The target is an RNA-binding protein from Cupriavidus, possibly just one domain of it, and the binder is an antibody Fv made of VH and VL chains.

Target sequence: MSILLLGNLDAAATDEEIGSFLVKYGLPQYTSIEHVAGDGTRPAVRLTFDTLDDDTLEKLRERIHDMFWRGHKISALVLRERFN

Starting design: VH: EVQLQESGPSLVKPSQTLSLTCSVTGDSIASGIWSWIRKFPGNKLEYMGYIYYNGRIYYHPSLKSRISITRDTSKNQYYLQLNSVTTEDTATYYCASEDEDVWGAGTTVTVSS VL: DIVLTQSPATLSVTPGDSVSLSCRASQSVKMYLHWYQQKSHESPRLLIKYQFFFLSGIPSRFSGSGSGTDFTLSINSVETEDFGMYFCQQEYNDALTFGGGTKLEIK

This is the structural model for those sequences.
Amino acid sequence: MSILLLGNLDAAATDEEIGSFLVKYGLPQYTSIEHVAGDGTRPAVRLTFDTLDDDTLEKLRERIHDMFWRGHKISALVLRERFN
Amino acid sequence: EVQLQESGPSLVKPSQTLSLTCSVTGDSIASGIWSWIRKFPGNKLEYMGYIYYNGRIYYHPSLKSRISITRDTSKNQYYLQLNSVTTEDTATYYCASEDEDVWGAGTTVTVSS
Amino acid sequence: DIVLTQSPATLSVTPGDSVSLSCRASQSVKMYLHWYQQKSHESPRLLIKYQFFFLSGIPSRFSGSGSGTDFTLSINSVETEDFGMYFCQQEYNDALTFGGGTKLEIK
């Protein structure tokens, strides 16, 4: 199980569109998605992938980090368990 | 809704042990990561250590010989002990939830004879 | 320990000015760097994690940029409520450290 934090999304992007975007670039379908936007003006999502470990997700993250999608430069980070 | 509150003495003599309590409401300390941080005169901040939901503990290497962090999940409290304090340990001490990004109000501790 | 060096130590500005606060790490922390604000008589408040994750209620005039060793907190059109201390903090390794801080004050 691993977690991807994905930010700088188009506010109009749906959960389905986000999932399809990631699959297009070689990530599996997410297991769950949680929206973690402050006041909703700078949307971010936390995506859980039950089928991936952190090392594998890090390689896949590199495919999409800093990519433009729907007019926004996407930020992507693997949320690591802090201490192992 | 998570709230943290520090409590303990405001004055401790050199060579004594500083003991502080963090009382948590609105969430269980049996989940998440719970930390102690201090702010020195002059506005320097230092992470002291953390206790995890599973009971694992991390201590900052500079404090490892003097610090102890423990918890009582039945009281929803976790604790800081800092042994052999000196005047250099005078600071405002904060407890914080790392998962919720919430800090207590802080408690100022002066180490003085 | 990973040392975070913040500059300038003090930044005096007029409300409405745009400012940039620097944080430099002694080694790469990748994107595992955060920004805190602390106003007088308040606890530190986390503003931004990882340069792109904003906490609830953080005004859009705040932004973070950088990766590796050089990071910037930018505030477009400073408001009077923004004056106070700003700290960077790294989460790259277990020995979490803070920068020395930048004081943002009214000119």
């Amino acid at each position: 199980m691993s977690i991807l934090l994905l930010g700088n999304l188009d506010a109009a992007a749906t959960d389905e569109e986000i999932g399809s975007f990631l699959v297009k670039y070689g990530l599996p379908q997410y297991t769950s998605i949680e929206h973690v936007a402050g006041d909703g003006t700078r949307p971010a999502v936390r995506l859980t992938f039950d089928t991936l470990d952190d090392d594998t997700l890090e390689k896949l993250r590199e495919r999409i980090h800093d990519m433009f999608w729907r007019g926004h430069k996407i930020s992507a980070l693997v949320l690591r368990e802090r201490f192992n | 809704e998570v709230q943290l509150q520090e409590s303990g003495p405001s004055l401790v003599k050199p060579s004594q042990t500083l003991s502080l309590t963090c009382s948590v409401t609105g969430d269980s300390i049996a989940s998440g990561i719970w930390s102690w941080i201090r702010k020195f005169p002059g506005n320097k901040l230092e992470y002291m250590g953390y206790i995890y939901y599973n009971g694992r503990i991390y201590y900052h290497p500079s404090l490892k010989s003097r610090i102890s962090i423990t918890r009582d999940t039945s009281k929803n409290q976790y604790y800081l002990q800092l042994n052999s304090v000196t005047t250099e340990d005078t600071a405002t001490y904060y407890c914080a939830s790392e998962d919720e990004d919430v800090w207590g109000a802080g408690t100022t501790v002066t180490v003085s004879s | 320990d990973i040392v975070l060096t913040q500059s300038p130590a003090t930044l005096s500005v007029t409300p409405g000015d745009s400012v940039s606060l620097s944080c430099r790490a002694s080694q790469s922390v990748k994107m595992y760097l955060h920004w805190y604000q602390q106003k007088s008589h308040e606890s530190p408040r986390l503003l931004i994690k990882y340069q792109f994750f904003f906490l609830s209620g953080i005004p859009s005039r705040f932004s973070g940029s950088g990766s590796g060793t050089d990071f910037t907190l930018s505030i477009n059109s400073v408001e009077t409520e923004d004056f106070g201390m700003y700290f960077c903090q790294q989460e790259y390794n277990d020995a979490l450290t803070f920068g020395g801080g930048t004081k943002l004050e009214i000119k």

The site combines a largely nonpolar strand surface (Leu5 to Gly7, Ala44, Ser75 to Val78) with loops carrying Arg42, His65 and the stretch from Leu79 to Phe83. Binder residues are marked VH or VL and numbered sequentially along each chain; unmarked residues belong to the target. Each round mutates the parent, the best design so far. All structures and outcomes here are computed predictions, untested by experiment.

Problem. What is the net effect on binding of VH Arg56→Lys with VH Ile57→Thr, both in CDR-H2?

Solution. A net loss is predicted, and the parent stays. VH Arg56 hydrogen-bonds to the Phe83 backbone in the parent, while VH Ile57 has no steady contact. The variant cannot be placed reliably. Lysine may not reproduce arginine's hydrogen bonding, but either mutation could be responsible.

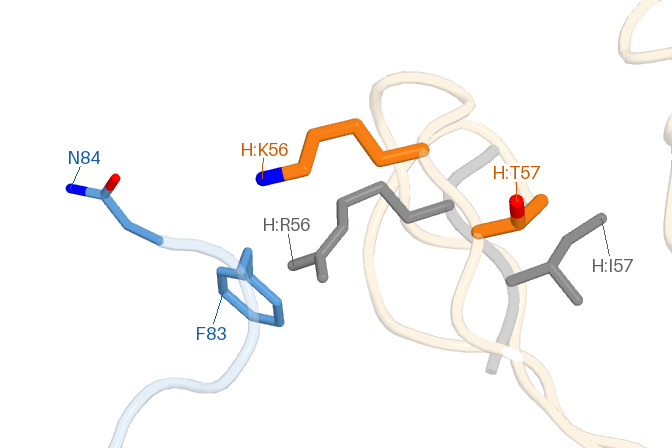
VH Arg56→Lys and Ile57→Thr near Phe83 and Asn84, with old side chains gray, new ones orange and target residues blue. Each close-up shows one of several predicted models, with close polar atoms joined by dashes; the discussion ignores those that don't recur across predictions.

Problem. How do VL Asn93→Ser and VL Asp94→Ala, in CDR-L3, alter the interaction?

Solution. The predicted interaction is enhanced, and both mutations carry forward. VL Asp94 only grazes Arg82, whereas alanine rests against Phe83. A methyl group plausibly suits that ring better than a carboxylate. VL position 93 has no steady contact either way, though its share of the gain is unknown.

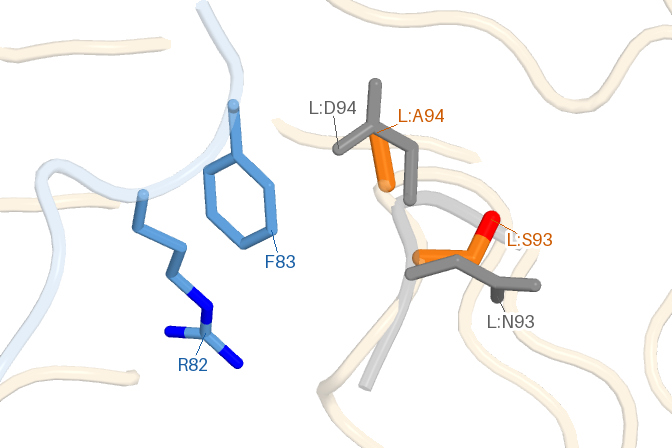
VL Asp94→Ala and Asn93→Ser beside Arg82 and Phe83.

Problem. Would a variant with VL Tyr32→Thr and VL Ala94→Gly outcompete the parent?

Solution. No, it is predicted to lose heavily and is dropped. VL Tyr32, in CDR-L1, lies against Leu77 and Arg80 and hydrogen-bonds to Arg80 and the Val78 backbone. Threonine is probably too short for this, and glycine removes the methyl touching Phe83. No dependable model of the complex emerges.

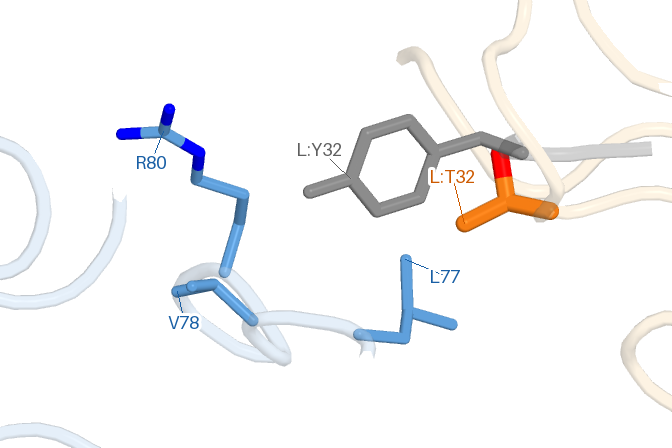
VL Tyr32→Thr with Leu77, Val78 and Arg80.

Problem. What is the net effect on binding of VH Glu98→Asp, in CDR-H3?

Solution. A net gain is predicted, giving a new parent. The shorter acid keeps the salt bridge with Arg82, and the surroundings rearrange. VH Tyr50 gains a hydrogen bond to Arg82, VH Arg56 a salt bridge with Glu81, and VL Tyr92 a backbone-to-backbone bond with Phe83. Hydrogen bonds from VL Tyr32, Glu91 and Tyr92 to Arg80 disappear. Aspartate seems to seat this loop more favorably.

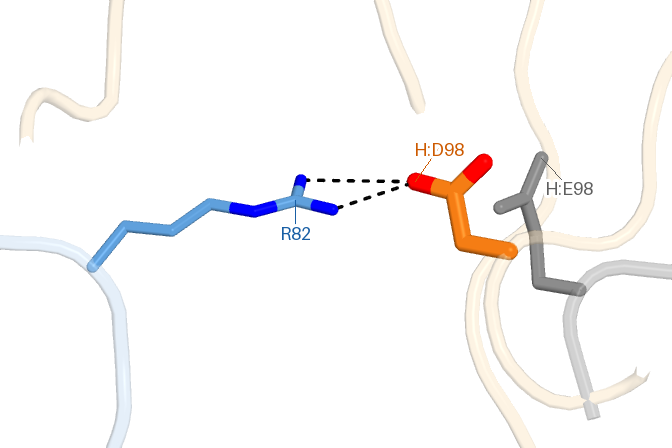
VH Glu98→Asp beside Arg82.

Problem. How do VH Tyr50→Glu and VL Phe52→Met alter the interaction?

Solution. The predicted interaction is greatly diminished, so the parent stands. VH Tyr50, in CDR-H2, touches and hydrogen-bonds to Arg82. VL Phe52, in CDR-L2, covers Leu5, Gly7 and Ser75 to Leu77. The variant's placement is uncertain. Flexible methionine may cover flat strands poorly, and glutamate offers Arg82 a charge but no ring; their effects cannot be separated.

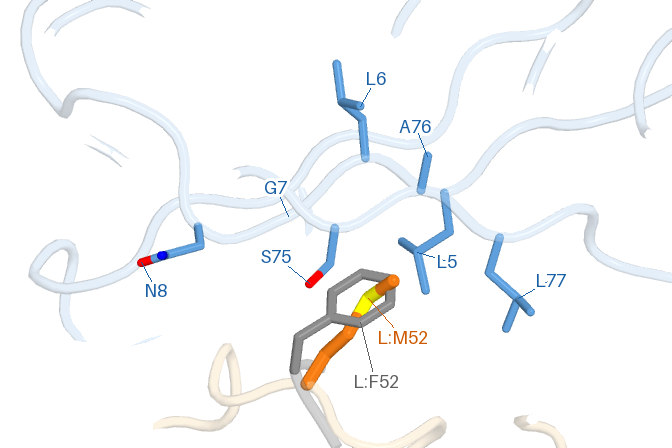
VL Phe52→Met over Leu5 to Asn8 and Ser75 to Leu77.

Problem. Would VL Met31→Gly, in CDR-L1, outcompete the parent?

Solution. No, it is expected to lose by a wide margin and is discarded. Methionine reaches His65 and Leu77, while the glycine variant has no reliable docked arrangement. This lone mutation shows that the position matters, probably because glycine removes nonpolar contact and loosens the loop.

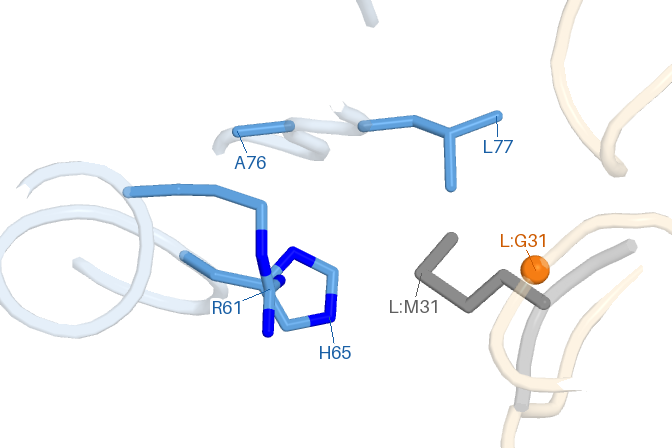
VL Met31→Gly near Arg61, His65, Ala76 and Leu77.

Problem. What is the net effect on binding of VL Phe53→Ile with VL Phe54→Tyr, in CDR-L2?

Solution. A net gain is predicted, and both are kept. VL Phe53 touches Leu5, Val36 and Ala44, whereas isoleucine retains only Leu5. Tyrosine lies against Arg42 as phenylalanine does, an arrangement suited to arginine's flat, charged tip. These contacts do not explain the gain.

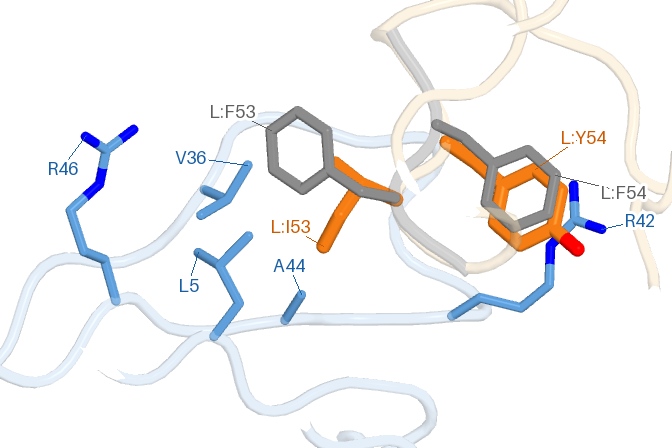
VL Phe53→Ile and Phe54→Tyr with Leu5, Val36, Arg42, Ala44 and Arg46.

Problem. How do VH Arg56→Lys and VL Tyr54→Phe alter the interaction?

Solution. They leave the predicted interaction about the same, and the parent is retained. Lysine loses the salt bridge with Glu81. Phenylalanine still meets Arg42, which gains a hydrogen bond from the VL Ile58 backbone. Neither that bridge nor the tyrosine hydroxyl appears essential, although opposing effects could cancel.

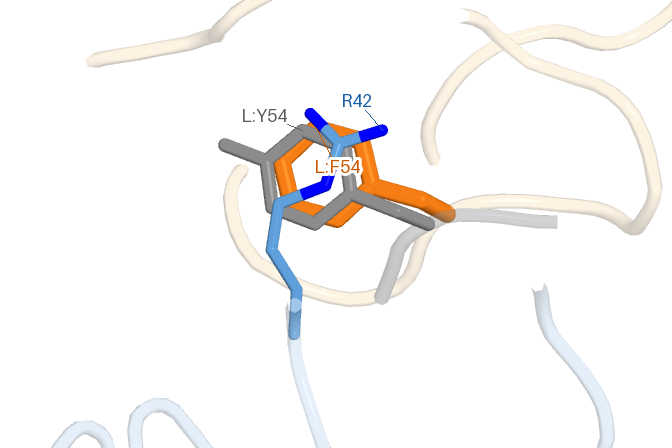
VL Tyr54→Phe beside Arg42.

Problem. Would a variant with VL Tyr54→His and VL Ser93→Val outcompete the parent?

Solution. No, it is predicted to fall far behind and is set aside. Histidine still touches Arg42. VL Ser93 brushes Arg82 and Phe83, valine only Phe83. Elsewhere, VH Tyr50 loses its hydrogen bond to Arg82, VH Arg56 its bridge to Glu81, and VL Phe52 its contact with Ala76. VL Tyr92 engages Arg80 and VH Asp98 sits closer against Arg82, apparently without compensating.

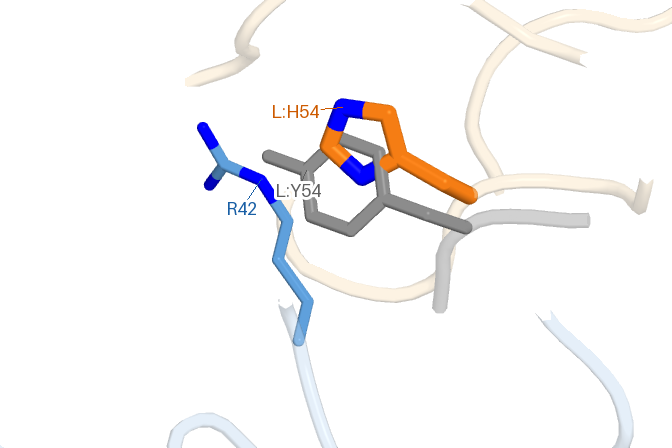
VL Tyr54→His beside Arg42.

Problem. What is the net effect on binding of VH Asp99→Thr with VL Tyr54→Phe?

Solution. A net loss is predicted, so neither is kept. VH position 99, in CDR-H3, has no steady contact before or after, and phenylalanine stays against Arg42. Yet the previous round's losses at Arg82, Glu81 and Ala76 recur, as does the VL Tyr92 contact with Arg80. Since phenylalanine seems tolerated in round 8, VH Asp99 may support the interface indirectly.

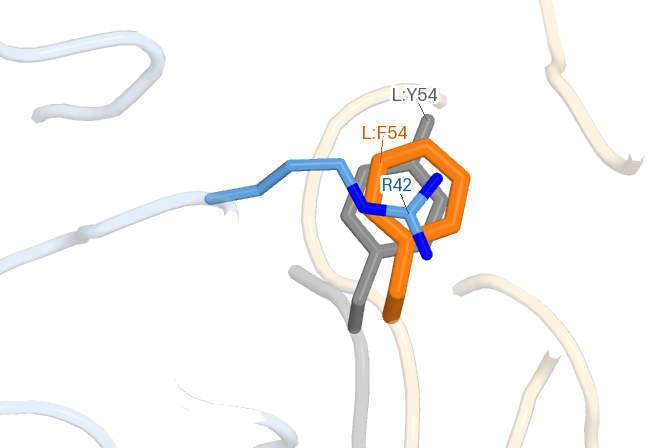
VL Tyr54→Phe next to Arg42.

Problem. How do VL Tyr50→Val and VL Ile53→Leu, in CDR-L2, alter the interaction?

Solution. The predicted interaction is sharply diminished, and the parent stays. VL Tyr50 spans Leu5, Leu77 and Leu79, with VL Ile53 also touching Leu5. The variant has no trustworthy position on the target. Valine is probably too small to bridge these leucines, although the accompanying mutation may contribute.

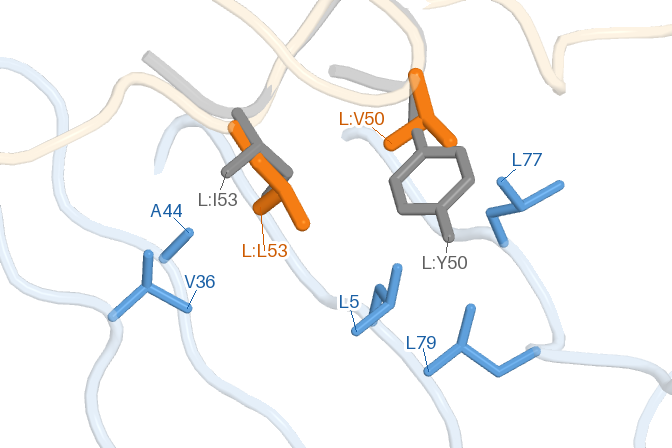
VL Tyr50→Val and Ile53→Leu with Leu5, Val36, Ala44, Leu77 and Leu79.

Problem. Would a variant with VL Tyr54→Leu and VL Leu55→Phe outcompete the parent?

Solution. No, it is expected to lose badly and is not retained. The parent's tyrosine meets Arg42, while VL Leu55 skims Ala37, Gly38 and Asp39. The variant cannot be modelled with confidence. Removing the ring beside Arg42, crowding the neighboring loop, or both could be the cause.

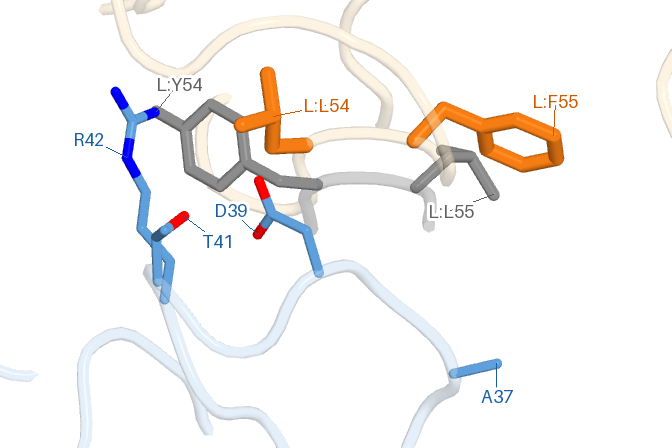
VL Tyr54→Leu and Leu55→Phe near Ala37, Asp39, Thr41 and Arg42.

Problem. What is the net effect on binding of VL Met31→Val with VL Leu96→Glu?

Solution. A large net loss is predicted, leaving the parent in place. Valine keeps Leu77 but no longer reaches His65. In CDR-L3, glutamate replaces leucine's packing against Arg82 with a salt bridge. However, VL Glu91 loses its own bridge to Arg82, VL Tyr92 its bond to Phe83, and VL Phe52 its Ala76 contact. The added acid may simply compete with an existing partner.

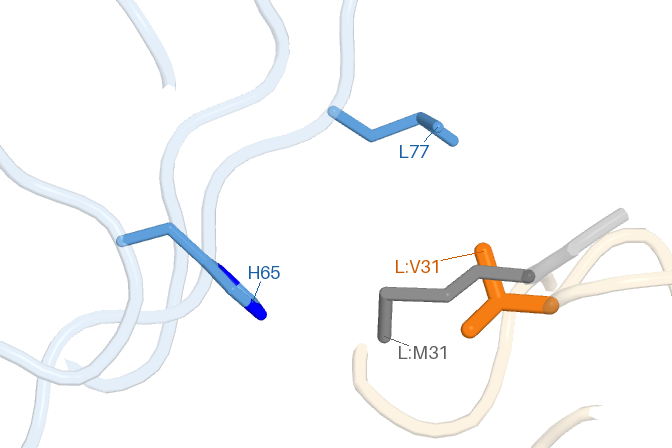
VL Met31→Val with His65 and Leu77.

Problem. How do VH Ile33→Asp and VL Tyr32→Ile alter the interaction?

Solution. The predicted interaction is diminished, and both are dropped. VH Ile33, in CDR-H1, grazes Arg82, but aspartate finds no steady partner. Isoleucine at VL position 32 only brushes Leu77 and cannot make tyrosine's hydrogen bond to Val78. VL Met31 also loses Leu77, and VH Arg56 loses Glu81. As in round 3, tyrosine's reach and hydroxyl are plausibly missed.

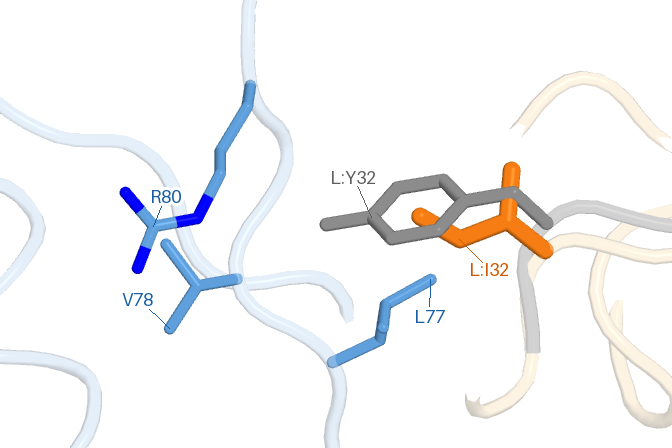
VL Tyr32→Ile with Leu77, Val78 and Arg80.

Problem. Would a variant with VL Tyr50→Val and VL Tyr54→Ser outcompete the parent?

Solution. No, it is predicted to trail far behind, and the parent remains. Small side chains replace the ring over Leu5, Leu77 and Leu79 and the ring against Arg42, and no reliable complex results. Both variants with VL Val50 fare poorly, suggesting a need for bulk there, though neither isolates it.

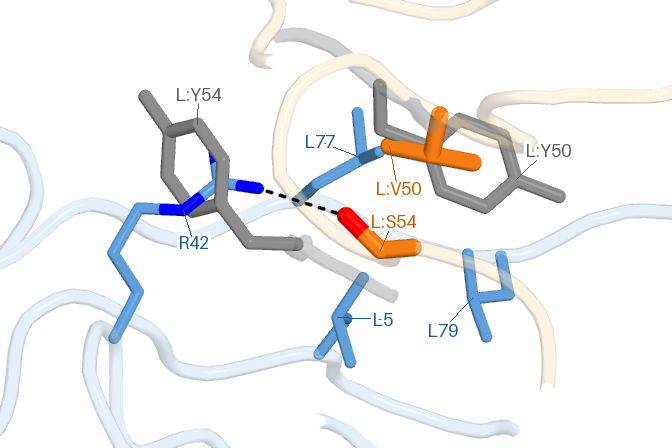
VL Tyr50→Val and Tyr54→Ser with Leu5, Arg42, Leu77 and Leu79.

Problem. What is the net effect on binding of VH Ser31→Thr with VH Asn54→Asp?

Solution. A net gain is predicted, and both are adopted. These CDR-H1 and CDR-H2 positions make no steady target contact before or after, so contacts offer no explanation. Loop shape or longer-range charge effects may contribute.

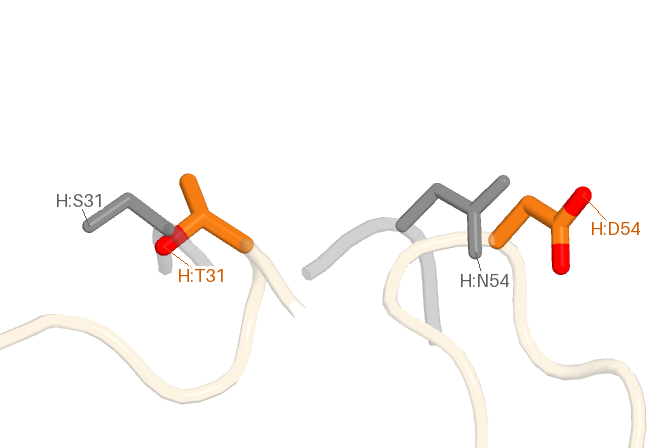
VH Ser31→Thr and Asn54→Asp, with no target residue close enough to be drawn.

This variant is the best overall, predicted to be far better than the start, with moderate confidence in its interface. It carries VH Thr31, Asp54 and Asp98, and VL Ile53, Tyr54, Ser93 and Ala94.

Final design: VH: EVQLQESGPSLVKPSQTLSLTCSVTGDSIATGIWSWIRKFPGNKLEYMGYIYYDGRIYYHPSLKSRISITRDTSKNQYYLQLNSVTTEDTATYYCASDDEDVWGAGTTVTVSS VL: DIVLTQSPATLSVTPGDSVSLSCRASQSVKMYLHWYQQKSHESPRLLIKYQFIYLSGIPSRFSGSGSGTDFTLSINSVETEDFGMYFCQQEYSAALTFGGGTKLEIK

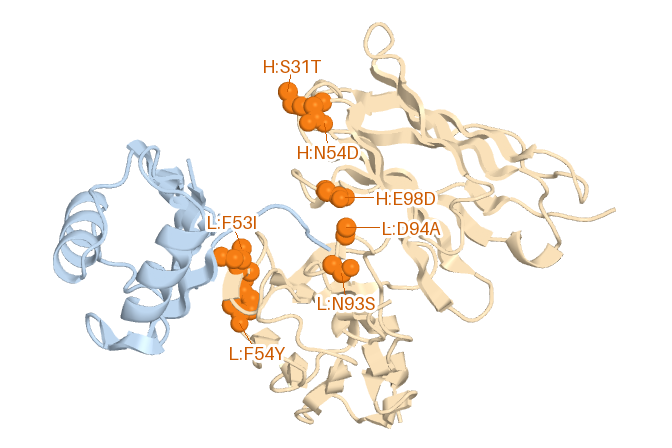
The final complex, with the target pale blue, the binder pale orange and side chains that differ from the start as orange spheres.

For this target, the predictions favor broad rings over the strands: VL Tyr50 across the leucines, VL Phe52 over Gly7 and its neighbors, and VL Tyr32 against Leu77 with a hydrogen bond to Val78. They also favor long, nonpolar VL Met31 reaching His65, and tyrosine or phenylalanine at VL position 54 against Arg42.

At Arg82, the favored arrangement pairs the short acid VH Asp98 and VL Glu91 with packing from VH Tyr50 and VL Leu96. Small VL Ala94 sits beside Phe83, bonded backbone to backbone, while the VH Arg56 bridge to Glu81 appears less critical. Most mutations come in pairs, so individual assignments are tentative, but the predictions argue against shrinking the central rings or VL Met31, and against trading the nonpolar or aromatic residues around Arg82 for more acids.